Scientist: The target is SWAP1 (SUPPRESSOR-OF-WHITE-APRICOT/SURP RNA-binding domain containing protein 1) from Arabidopsis thaliana: LPADVAMELNGVLGNLNGTKESIKSAKIWFMQRSPFAPALAEALRDRVFAMDDSDRQMHIVYLANDILFDSLQRRTNLHEFDNEALAFRPILGSMLGRIYHFPQNKEENQSRLEKILQFWASKEVFDQDTISSLEKEMKSGP

The starting antibody Fv, numbered sequentially along each chain, is: VH: QVQLQESGPGLVKPSQTLSLTCTVSGYSFTDYWIHWVRQAPGQGLEWMGSINPSGGSTSYNQKFKDRLTISKDTSKNQVVLTMTNMDPVDTATYYCARDLYFGEYYFDYWGHGTLVTVSS VL: DIVMTQTPLSLPVTPGEPASISCRASQSVSSYLAWYQQKPGQAPRLLIYDASNRATGIPPRFSGSGYGTDFTLTINNIESEDAAYYFCQQYDNWPYTFGEGTKVEIK

This is the structural model for those sequences.
Amino acid sequence: LPADVAMELNGVLGNLNGTKESIKSAKIWFMQRSPFAPALAEALRDRVFAMDDSDRQMHIVYLANDILFDSLQRRTNLHEFDNEALAFRPILGSMLGRIYHFPQNKEENQSRLEKILQFWASKEVFDQDTISSLEKEMKSGP
Amino acid sequence: QVQLQESGPGLVKPSQTLSLTCTVSGYSFTDYWIHWVRQAPGQGLEWMGSINPSGGSTSYNQKFKDRLTISKDTSKNQVVLTMTNMDPVDTATYYCARDLYFGEYYFDYWGHGTLVTVSS
Amino acid sequence: DIVMTQTPLSLPVTPGEPASISCRASQSVSSYLAWYQQKPGQAPRLLIYDASNRATGIPPRFSGSGYGTDFTLTINNIESEDAAYYFCQQYDNWPYTFGEGTKVEIK
Repeated sequence: LPADVAMELNGVLGNLNGTKESIKSAKIWFMQRSPFAPALAEALRDRVFAMDDSDRQMHIVYLANDILFDSLQRRTNLHEFDNEALAFRPILGSMLGRIYHFPQNKEENQSRLEKILQFWASKEVFDQDTISSLEKEMKSGP
Repeated sequence: QVQLQESGPGLVKPSQTLSLTCTVSGYSFTDYWIHWVRQAPGQGLEWMGSINPSGGSTSYNQKFKDRLTISKDTSKNQVVLTMTNMDPVDTATYYCARDLYFGEYYFDYWGHGTLVTVSS
Repeated sequence: DIVMTQTPLSLPVTPGEPASISCRASQSVSSYLAWYQQKPGQAPRLLIYDASNRATGIPPRFSGSGYGTDFTLTINNIESEDAAYYFCQQYDNWPYTFGEGTKVEIK
């Protein structure tokens, strides 16, 4: 990940405050850097692991969700995941697992994460096998 | 069964502060953003602002930012709208509505609304 | 702010016939558009989301279409209970904005 993109990402994540406006702004920035999506997705996962505040961790999950929906709207091949879905797939299990087992707001966040996975299944962001795998990874822990 | 219910005074004098409460039931309070939308008599709907009930983060329509506060009381499943310096042009029916906490930005359930008249 | 313009503002209809309501956005909102029905003295009811998807429990006589700036709500086989106000709403950008509404009346 280029140093200037990494520095911009730090600024973007510093501005996340749990409002839909801040999440949409961050998503727009991310989508403008679609060629870096795999590295950016890994950086988001790493940031969730470094955070000691589950509210801020959840903001990154909501950012990931917003990115996945934007990319779903742009998906041109009905039989393949789009670029951003492919970028997030390998890191989502551990990212969600970190929050699922985090002691702050544990029960509330566990419920939210389970609902987010069902939401992704219902909207076909990922197929059922992928959702089942993500849920297993999430519940097993990081 | 999902329910949202607005409550508060029906009459407020000019320059006074309005306080309205949205009480929700039939679902987990923290799963849905709560929005306030108003409708002046004979006019269209106007989005005022919203609150994330999990962390309490708020978003406001810029037109109201100087006099609008939205807050929550999780123990009571309530969201409170407070708007200062009321004026007769603020006479409207005020609705609360929910949108899914993630990924959806439209309102699947609304309250029945409460009419607020601003008059001396 | 994105301005949502509805036409017509009043729409007299005959039961059994189709009716259409247009909603135009001042800039592209992609597919981020919802339609609501509001009967007198009642809360608004979600009909259509993402421009064309019917909400749970909405009869198939309601359909939505459009993308970008021009959207249409179509009600086939109008029934007397369809007399109501209908509003579009964009959710592509803040603030959320609504059309002025269309009053559908049985003539």

All structures and binding outcomes here are computed predictions, not measurements.

What does H:W33Y/L:W94L do, with H: and L: marking the heavy and light chains and target residues left unprefixed?

Colleague: H:W33 in CDR-H1 rests against T19 and K20, and L:W94 in CDR-L3 against K20 and E21. Predicted affinity rises, and both replacements are kept. H:Y33 still touches K20 and hydrogen-bonds to the G18 backbone, while L:L94 touches only E21. A hydroxyl may suit that target loop, though neither replacement is tested alone.

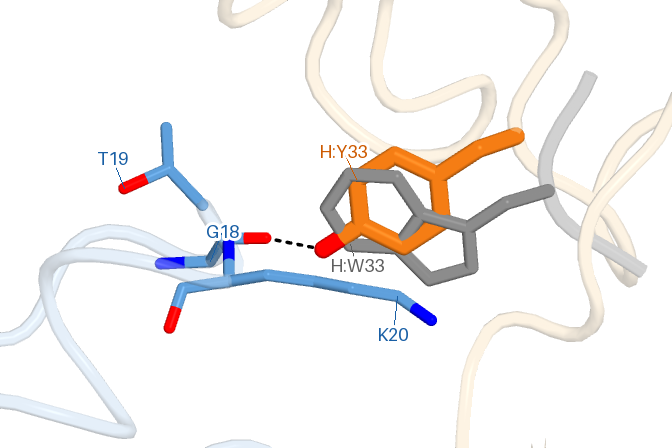
H:W33Y near G18, T19 and K20, with the old side chain gray, the new one orange and target residues blue. Here and below, any dashes link polar atoms that lie close in one sampled model; the text counts only contacts that most of the models share.

Scientist: What about L:D92Y?

Colleague: This CDR-L3 aspartate holds K24 through a salt bridge and a backbone hydrogen bond. The variant is predicted to bind worse and is dropped. Tyrosine retains only the backbone bond, so the lost charge pairing is the likely cost.

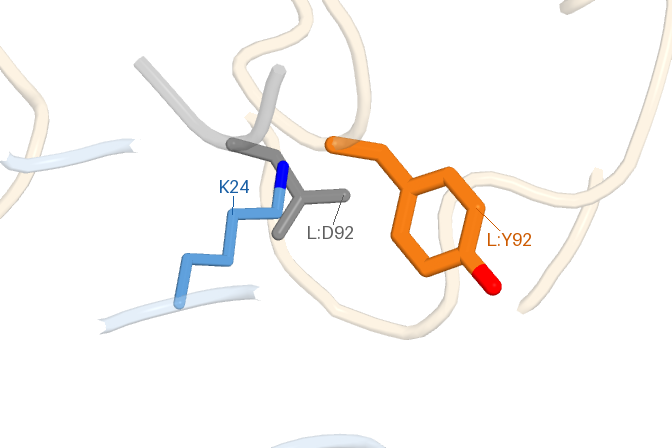
L:D92Y beside K24.

Scientist: And L:L94F?

Colleague: The leucine reaches only E21. Computed binding goes up, making this the best design so far. Phenylalanine covers both K20 and E21, probably because its broad ring fits against their aliphatic stems.

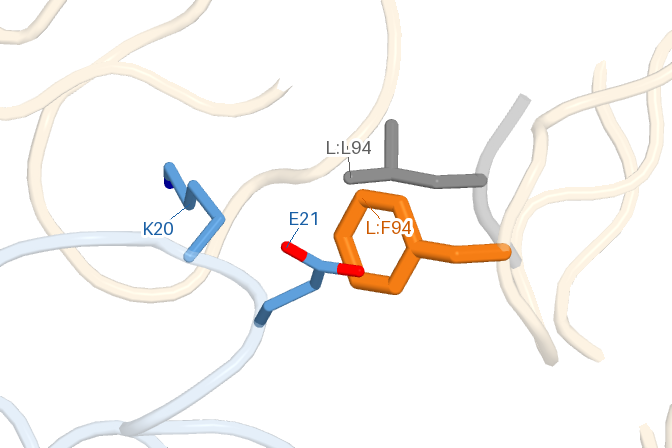
L:L94F with K20 and E21.

Scientist: How does H:G103Y/L:Y32H fare?

Colleague: H:G103 in CDR-H3 grazes K20, N65, D66 and F69, while L:Y32 in CDR-L1 grazes K24, K27, D70 and Q73. The pair is predicted to destabilize the complex and is discarded. H:Y103 lies against N65, D66, F69 and F119, and L:H32 just brushes K24. However, H:Y101 leaves Y62 and H:L100 loses its bond to K20, suggesting that the added bulk rearranges CDR-H3.

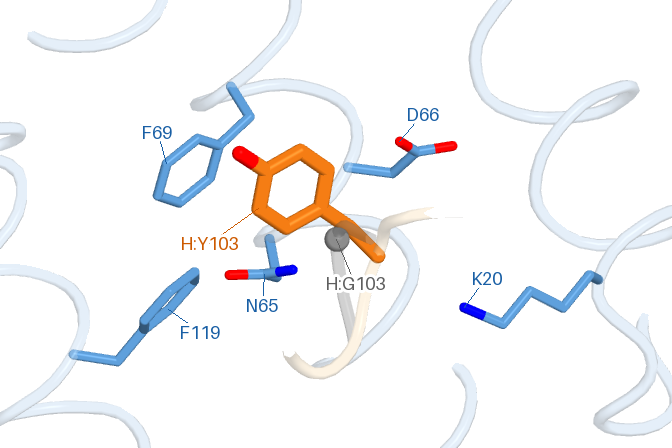
H:G103Y among K20, N65, D66, F69 and F119.

Scientist: What happens with L:N93E/L:F94W?

Colleague: In CDR-L3, L:N93 skims K24, and L:F94 covers K20 and E21. Predicted affinity is about the same, so neither is kept. The glutamate finds no steady partner, and tryptophan meets the same residues as phenylalanine.

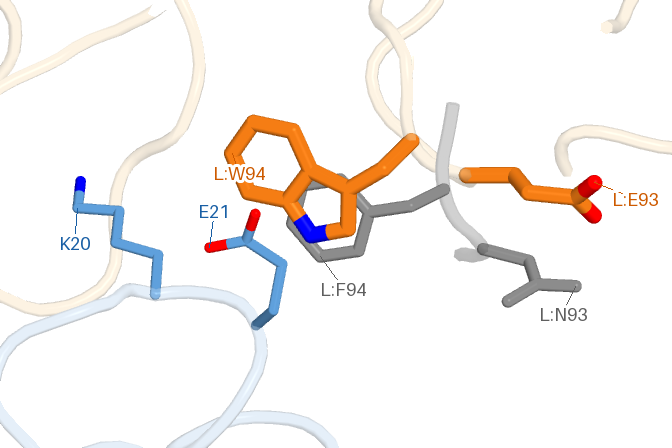
L:N93E/L:F94W with K20 and E21.

Scientist: And with aspartate, L:N93D/L:F94W?

Colleague: Starting from those same contacts, computed binding again hardly moves, and the design stays put. L:D93 only skims K24, and L:W94 covers K20 and E21. An acid at L:93 seems poorly placed to pair with K24.

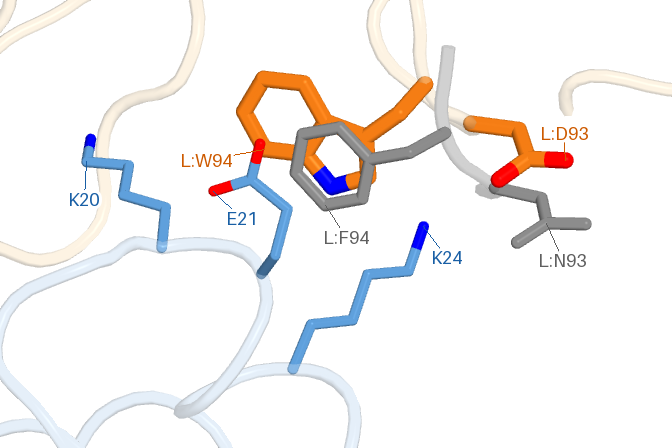
L:N93D/L:F94W with K20, E21 and K24.

Scientist: What does H:L100Y/L:F94W give?

Colleague: H:L100 in CDR-H3 bonds to K20 through its backbone, and L:F94 sits on K20 and E21. The pair is predicted to boost binding slightly and is carried forward. H:Y100 keeps the bond and adds F119, while L:W94 extends to K24. Either added contact could account for the gain.

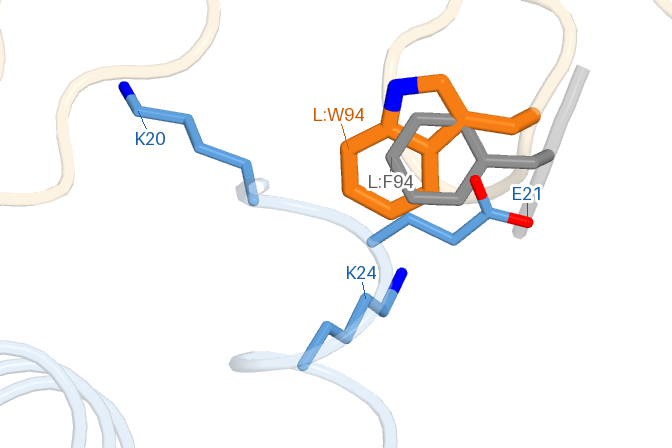
L:F94W against K20, E21 and K24.

Scientist: How about H:S57Y/H:Y100L?

Colleague: H:S57 in CDR-H2 hydrogen-bonds to the N17 backbone and touches G18; H:Y100 contacts K20 and F119. Predicted affinity falls sharply, so both are rejected. H:Y57 leans on G18, T19 and target histidine H59 without the N17 bond, and neighboring bonds to R112 and E21 disappear. Since H:L100 preserves its contacts, crowding at H:57 is the likelier cause.

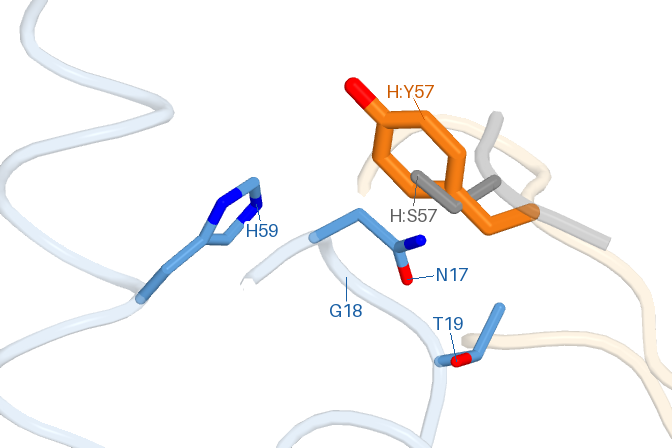
H:S57Y near target residues N17, G18, T19 and H59.

Scientist: And H:Y100L/H:G103S?

Colleague: H:Y100 contacts K20 and F119, and H:G103 lightly brushes K20 and N65. Computed binding goes down, and the pair is set aside. H:L100 keeps the K20 bond while H:S103 takes over the F119 contact, but H:Y101 loses a hydrogen bond to Y62. As with tyrosine at H:103, a side chain may disturb a loop shape that glycine allows.

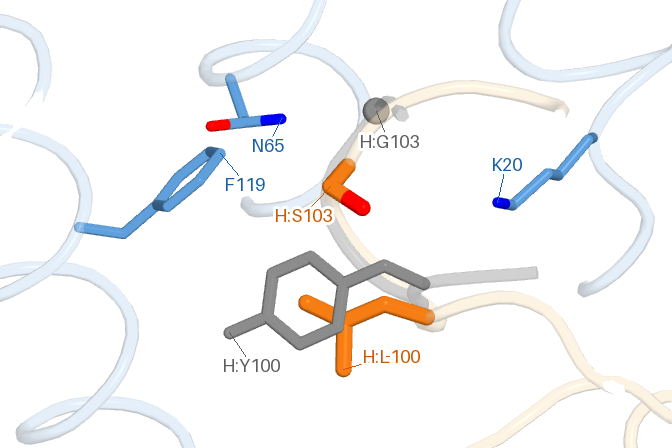
H:Y100L/H:G103S with K20, N65 and F119.

Scientist: What comes of H:Y100L/H:Y101F?

Colleague: H:Y100 has those same contacts, and its neighbor H:Y101 hydrogen-bonds to Y62 and rests on Y62 and R112. This round is predicted to stabilize the complex, giving the best design so far. H:L100 gives up F119, but H:F101 nestles among Y62, R112, K115 and I116. Without a hydroxyl, the ring may settle better against their nonpolar parts.

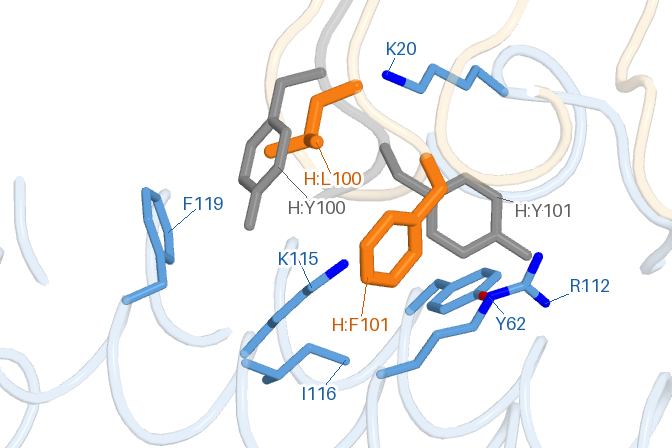
H:Y100L/H:Y101F among K20, Y62, R112, K115, I116 and F119.

Scientist: What about H:F101Y/H:E104P?

Colleague: H:F101 occupies that patch, and H:E104, also in CDR-H3, makes a backbone bond to K20. The pair is predicted to diminish binding and is not kept. Proline preserves the bond, while H:Y101 loses K115 and bonds to the R112 backbone. The added hydroxyl, proline's rigidity or the missing negative charge could each contribute.

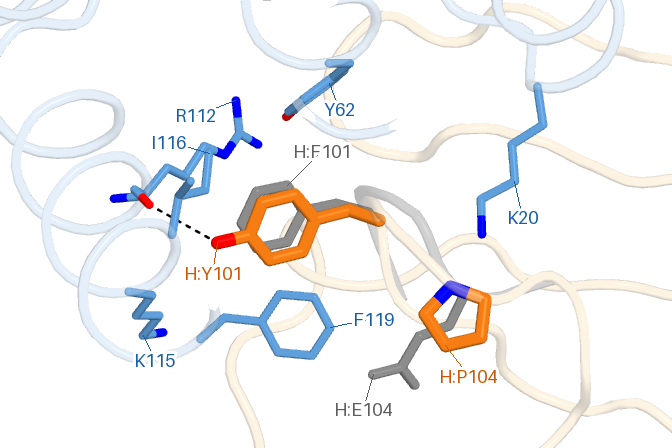
H:F101Y/H:E104P with K20, Y62, R112, K115, I116 and F119.

Scientist: And L:Y91Q alone?

Colleague: This CDR-L3 tyrosine makes only glancing contact with K24. Predicted affinity probably falls, so tyrosine stays. Glutamine touches K24 just as lightly, but H:F101 loses K115 and I116. The local contacts offer no explanation, though the ring might support CDR-H3.

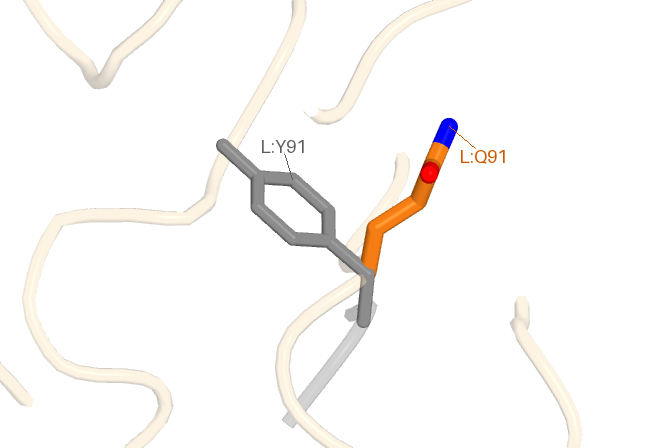
L:Y91Q, with no target residue near enough to draw.

Scientist: How does H:L100R/H:F101Y do?

Colleague: H:L100 bonds to K20, and H:F101 touches Y62, R112, K115 and I116. The variant is predicted to bind worse and is dropped. Arginine keeps the backbone bond but gains no salt bridge, and H:Y101 touches only Y62. Reduced packing or positive charge near K20 may be responsible.

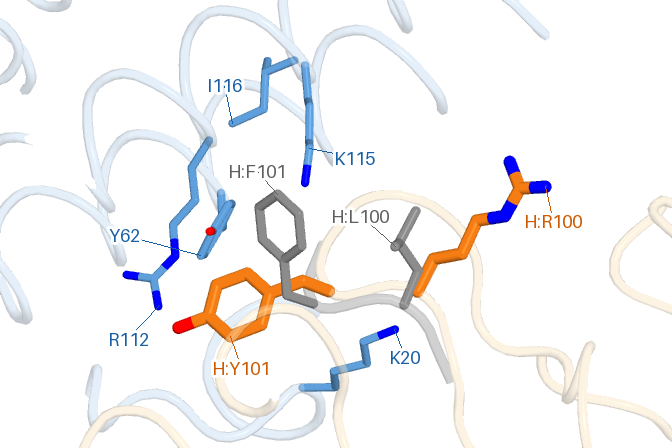
H:L100R/H:F101Y near K20, Y62, R112, K115 and I116.

Scientist: And H:S57D/H:F101Y?

Colleague: H:S57 now touches just G18, while H:F101 fills its patch. Computed binding goes up slightly, and both are adopted. H:D57 fits against N17 and G18 and hydrogen-bonds to the G18 backbone, while H:Y101 retains only Y62. The aspartate's hold on the loop plausibly outweighs the lost packing.

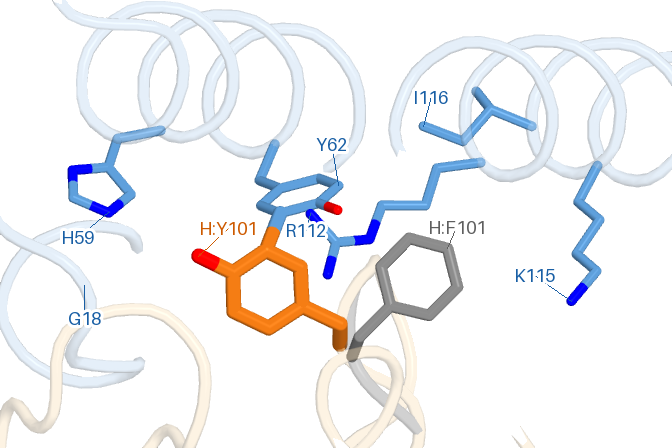
H:F101Y with target residues G18, H59, Y62, R112, K115 and I116.

Scientist: What does H:D57S/L:D92E do?

Colleague: H:D57 holds N17 and G18, and L:D92 pairs with K24. Predicted affinity falls, so both aspartates stay. L:E92 preserves the salt bridge and backbone bond, whereas H:S57 bonds to N17 instead of G18. That points tentatively to H:57.

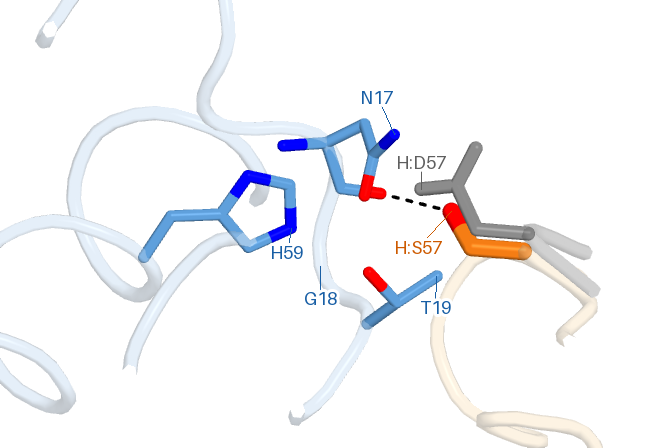
H:D57S near target residues N17, G18, T19 and H59.

Scientist: And H:D57S/L:Y91R?

Colleague: H:D57 holds the same loop, and L:Y91 has no steady target contact here. Computed binding goes down steeply, and the pair is rejected. Serine bonds to the N17 backbone, L:R91 sits near K20, and both H:E104 and L:W94 lose contacts with that lysine. Charge repulsion probably compounds the loss of the aspartate.

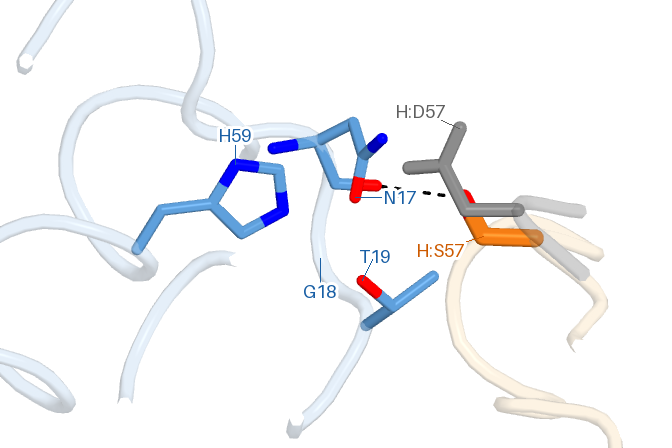
H:D57S beside the target's N17, G18, T19 and H59.

Scientist: What about H:N52D/L:S30D/L:D92E?

Colleague: H:N52 in CDR-H2 bonds to the G18 backbone, L:S30 in CDR-L1 lacks a steady partner, and L:D92 pairs with K24. Predicted binding is essentially unchanged, and none is kept. H:D52 touches G18 without the bond, L:D30 remains unpaired, and L:E92 still holds K24. Extra negative charge seems to offer little without a partner.

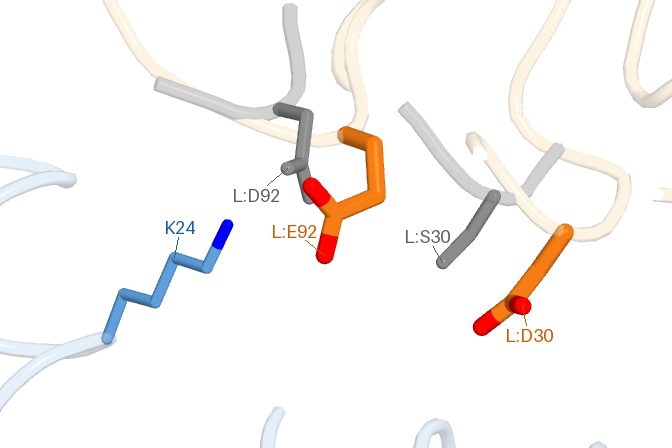
L:S30D/L:D92E with K24.

Scientist: How does H:S54D/H:G55S/H:D57S fare?

Colleague: In CDR-H2, H:S54 grazes D55 and R112, H:G55 grazes D55, and H:D57 holds N17 and G18. This variant is predicted to bind far worse and is discarded. Its modelled placement is too uncertain for contacts to explain why. Repulsion between H:D54 and the target's D55 is only a possibility.

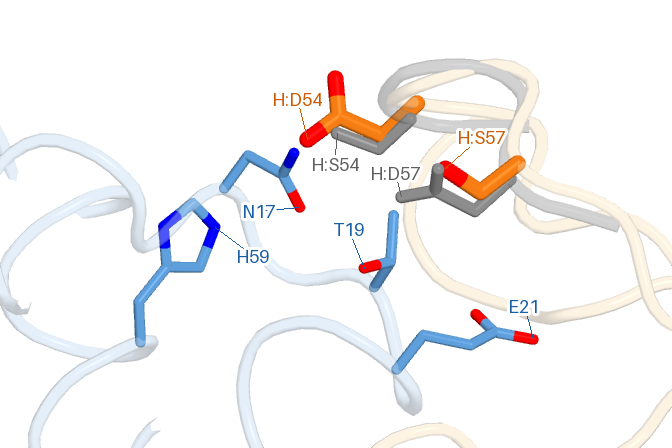
H:S54D/H:D57S with target residues N17, T19, E21 and H59, the old binder overlaid on the new pose.

Scientist: And H:S54R/H:Y101W/L:W94F?

Colleague: H:S54 grazes D55 and R112, H:Y101 rests on Y62, and L:W94 covers K20, E21 and K24. Predicted affinity rises slightly, and all three are kept. H:R54 forms salt bridges with D55 and E108 and a hydrogen bond to N109, although nearby R112 may repel it. H:W101 spans Y62, R112, K115 and I116, and L:F94 keeps the tryptophan's partners. The charge pairing and broader packing may both help.

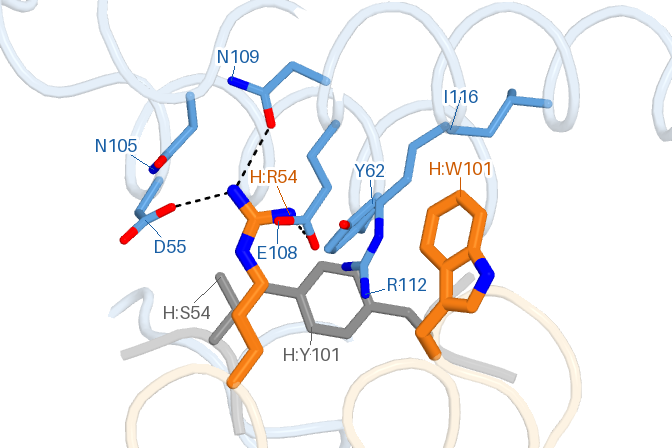
H:S54R/H:Y101W among D55, Y62, N105, E108, N109, R112 and I116.

Scientist: Which design is best overall?

Colleague: That one, which carries H:W33Y/H:S54R/H:S57D/H:Y101W/L:W94F and is predicted to bind far better than the start: VH: QVQLQESGPGLVKPSQTLSLTCTVSGYSFTDYYIHWVRQAPGQGLEWMGSINPRGGDTSYNQKFKDRLTISKDTSKNQVVLTMTNMDPVDTATYYCARDLWFGEYYFDYWGHGTLVTVSS VL: DIVMTQTPLSLPVTPGEPASISCRASQSVSSYLAWYQQKPGQAPRLLIYDASNRATGIPPRFSGSGYGTDFTLTINNIESEDAAYYFCQQYDNFPYTFGEGTKVEIK

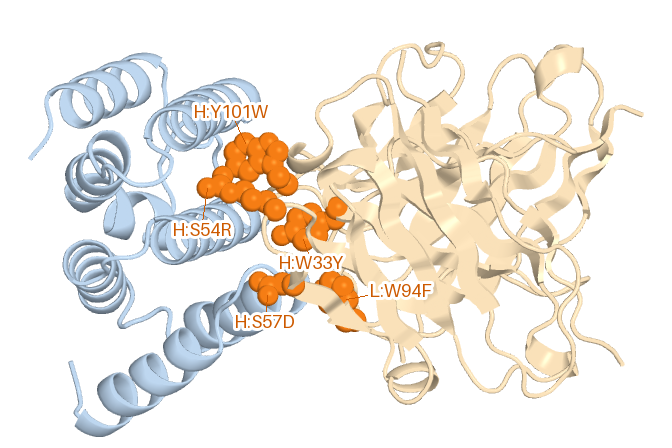
The whole final complex, with the target pale blue, the binder pale orange and side chains that differ from the start as orange spheres.

Scientist: What does this target want from a binder?

Colleague: The predictions favor surrounding K20 with an acid at H:99, backbone hydrogen bonds from CDR-H3, and aromatic rings at H:33, H:105 and L:94. Phenylalanine over leucine at L:94 is the only gain traced to a single replacement. Aromatics at H:101 and H:102 suit the surface around Y62, I116 and F119. The G18 backbone favors hydrogen-bonding partners such as H:Y33, H:N52 and H:D57. Charges appear useful where they have partners: arginine at H:54 for D55 and E108, and an acid at L:92 near K24, although that salt bridge is not seen in the final model.

The predictions also favor keeping glycine at H:103 and probably tyrosine at L:91. Judging from combined replacements, they disfavor a bulky ring at H:57, arginine near K20 and possibly an acid facing D55.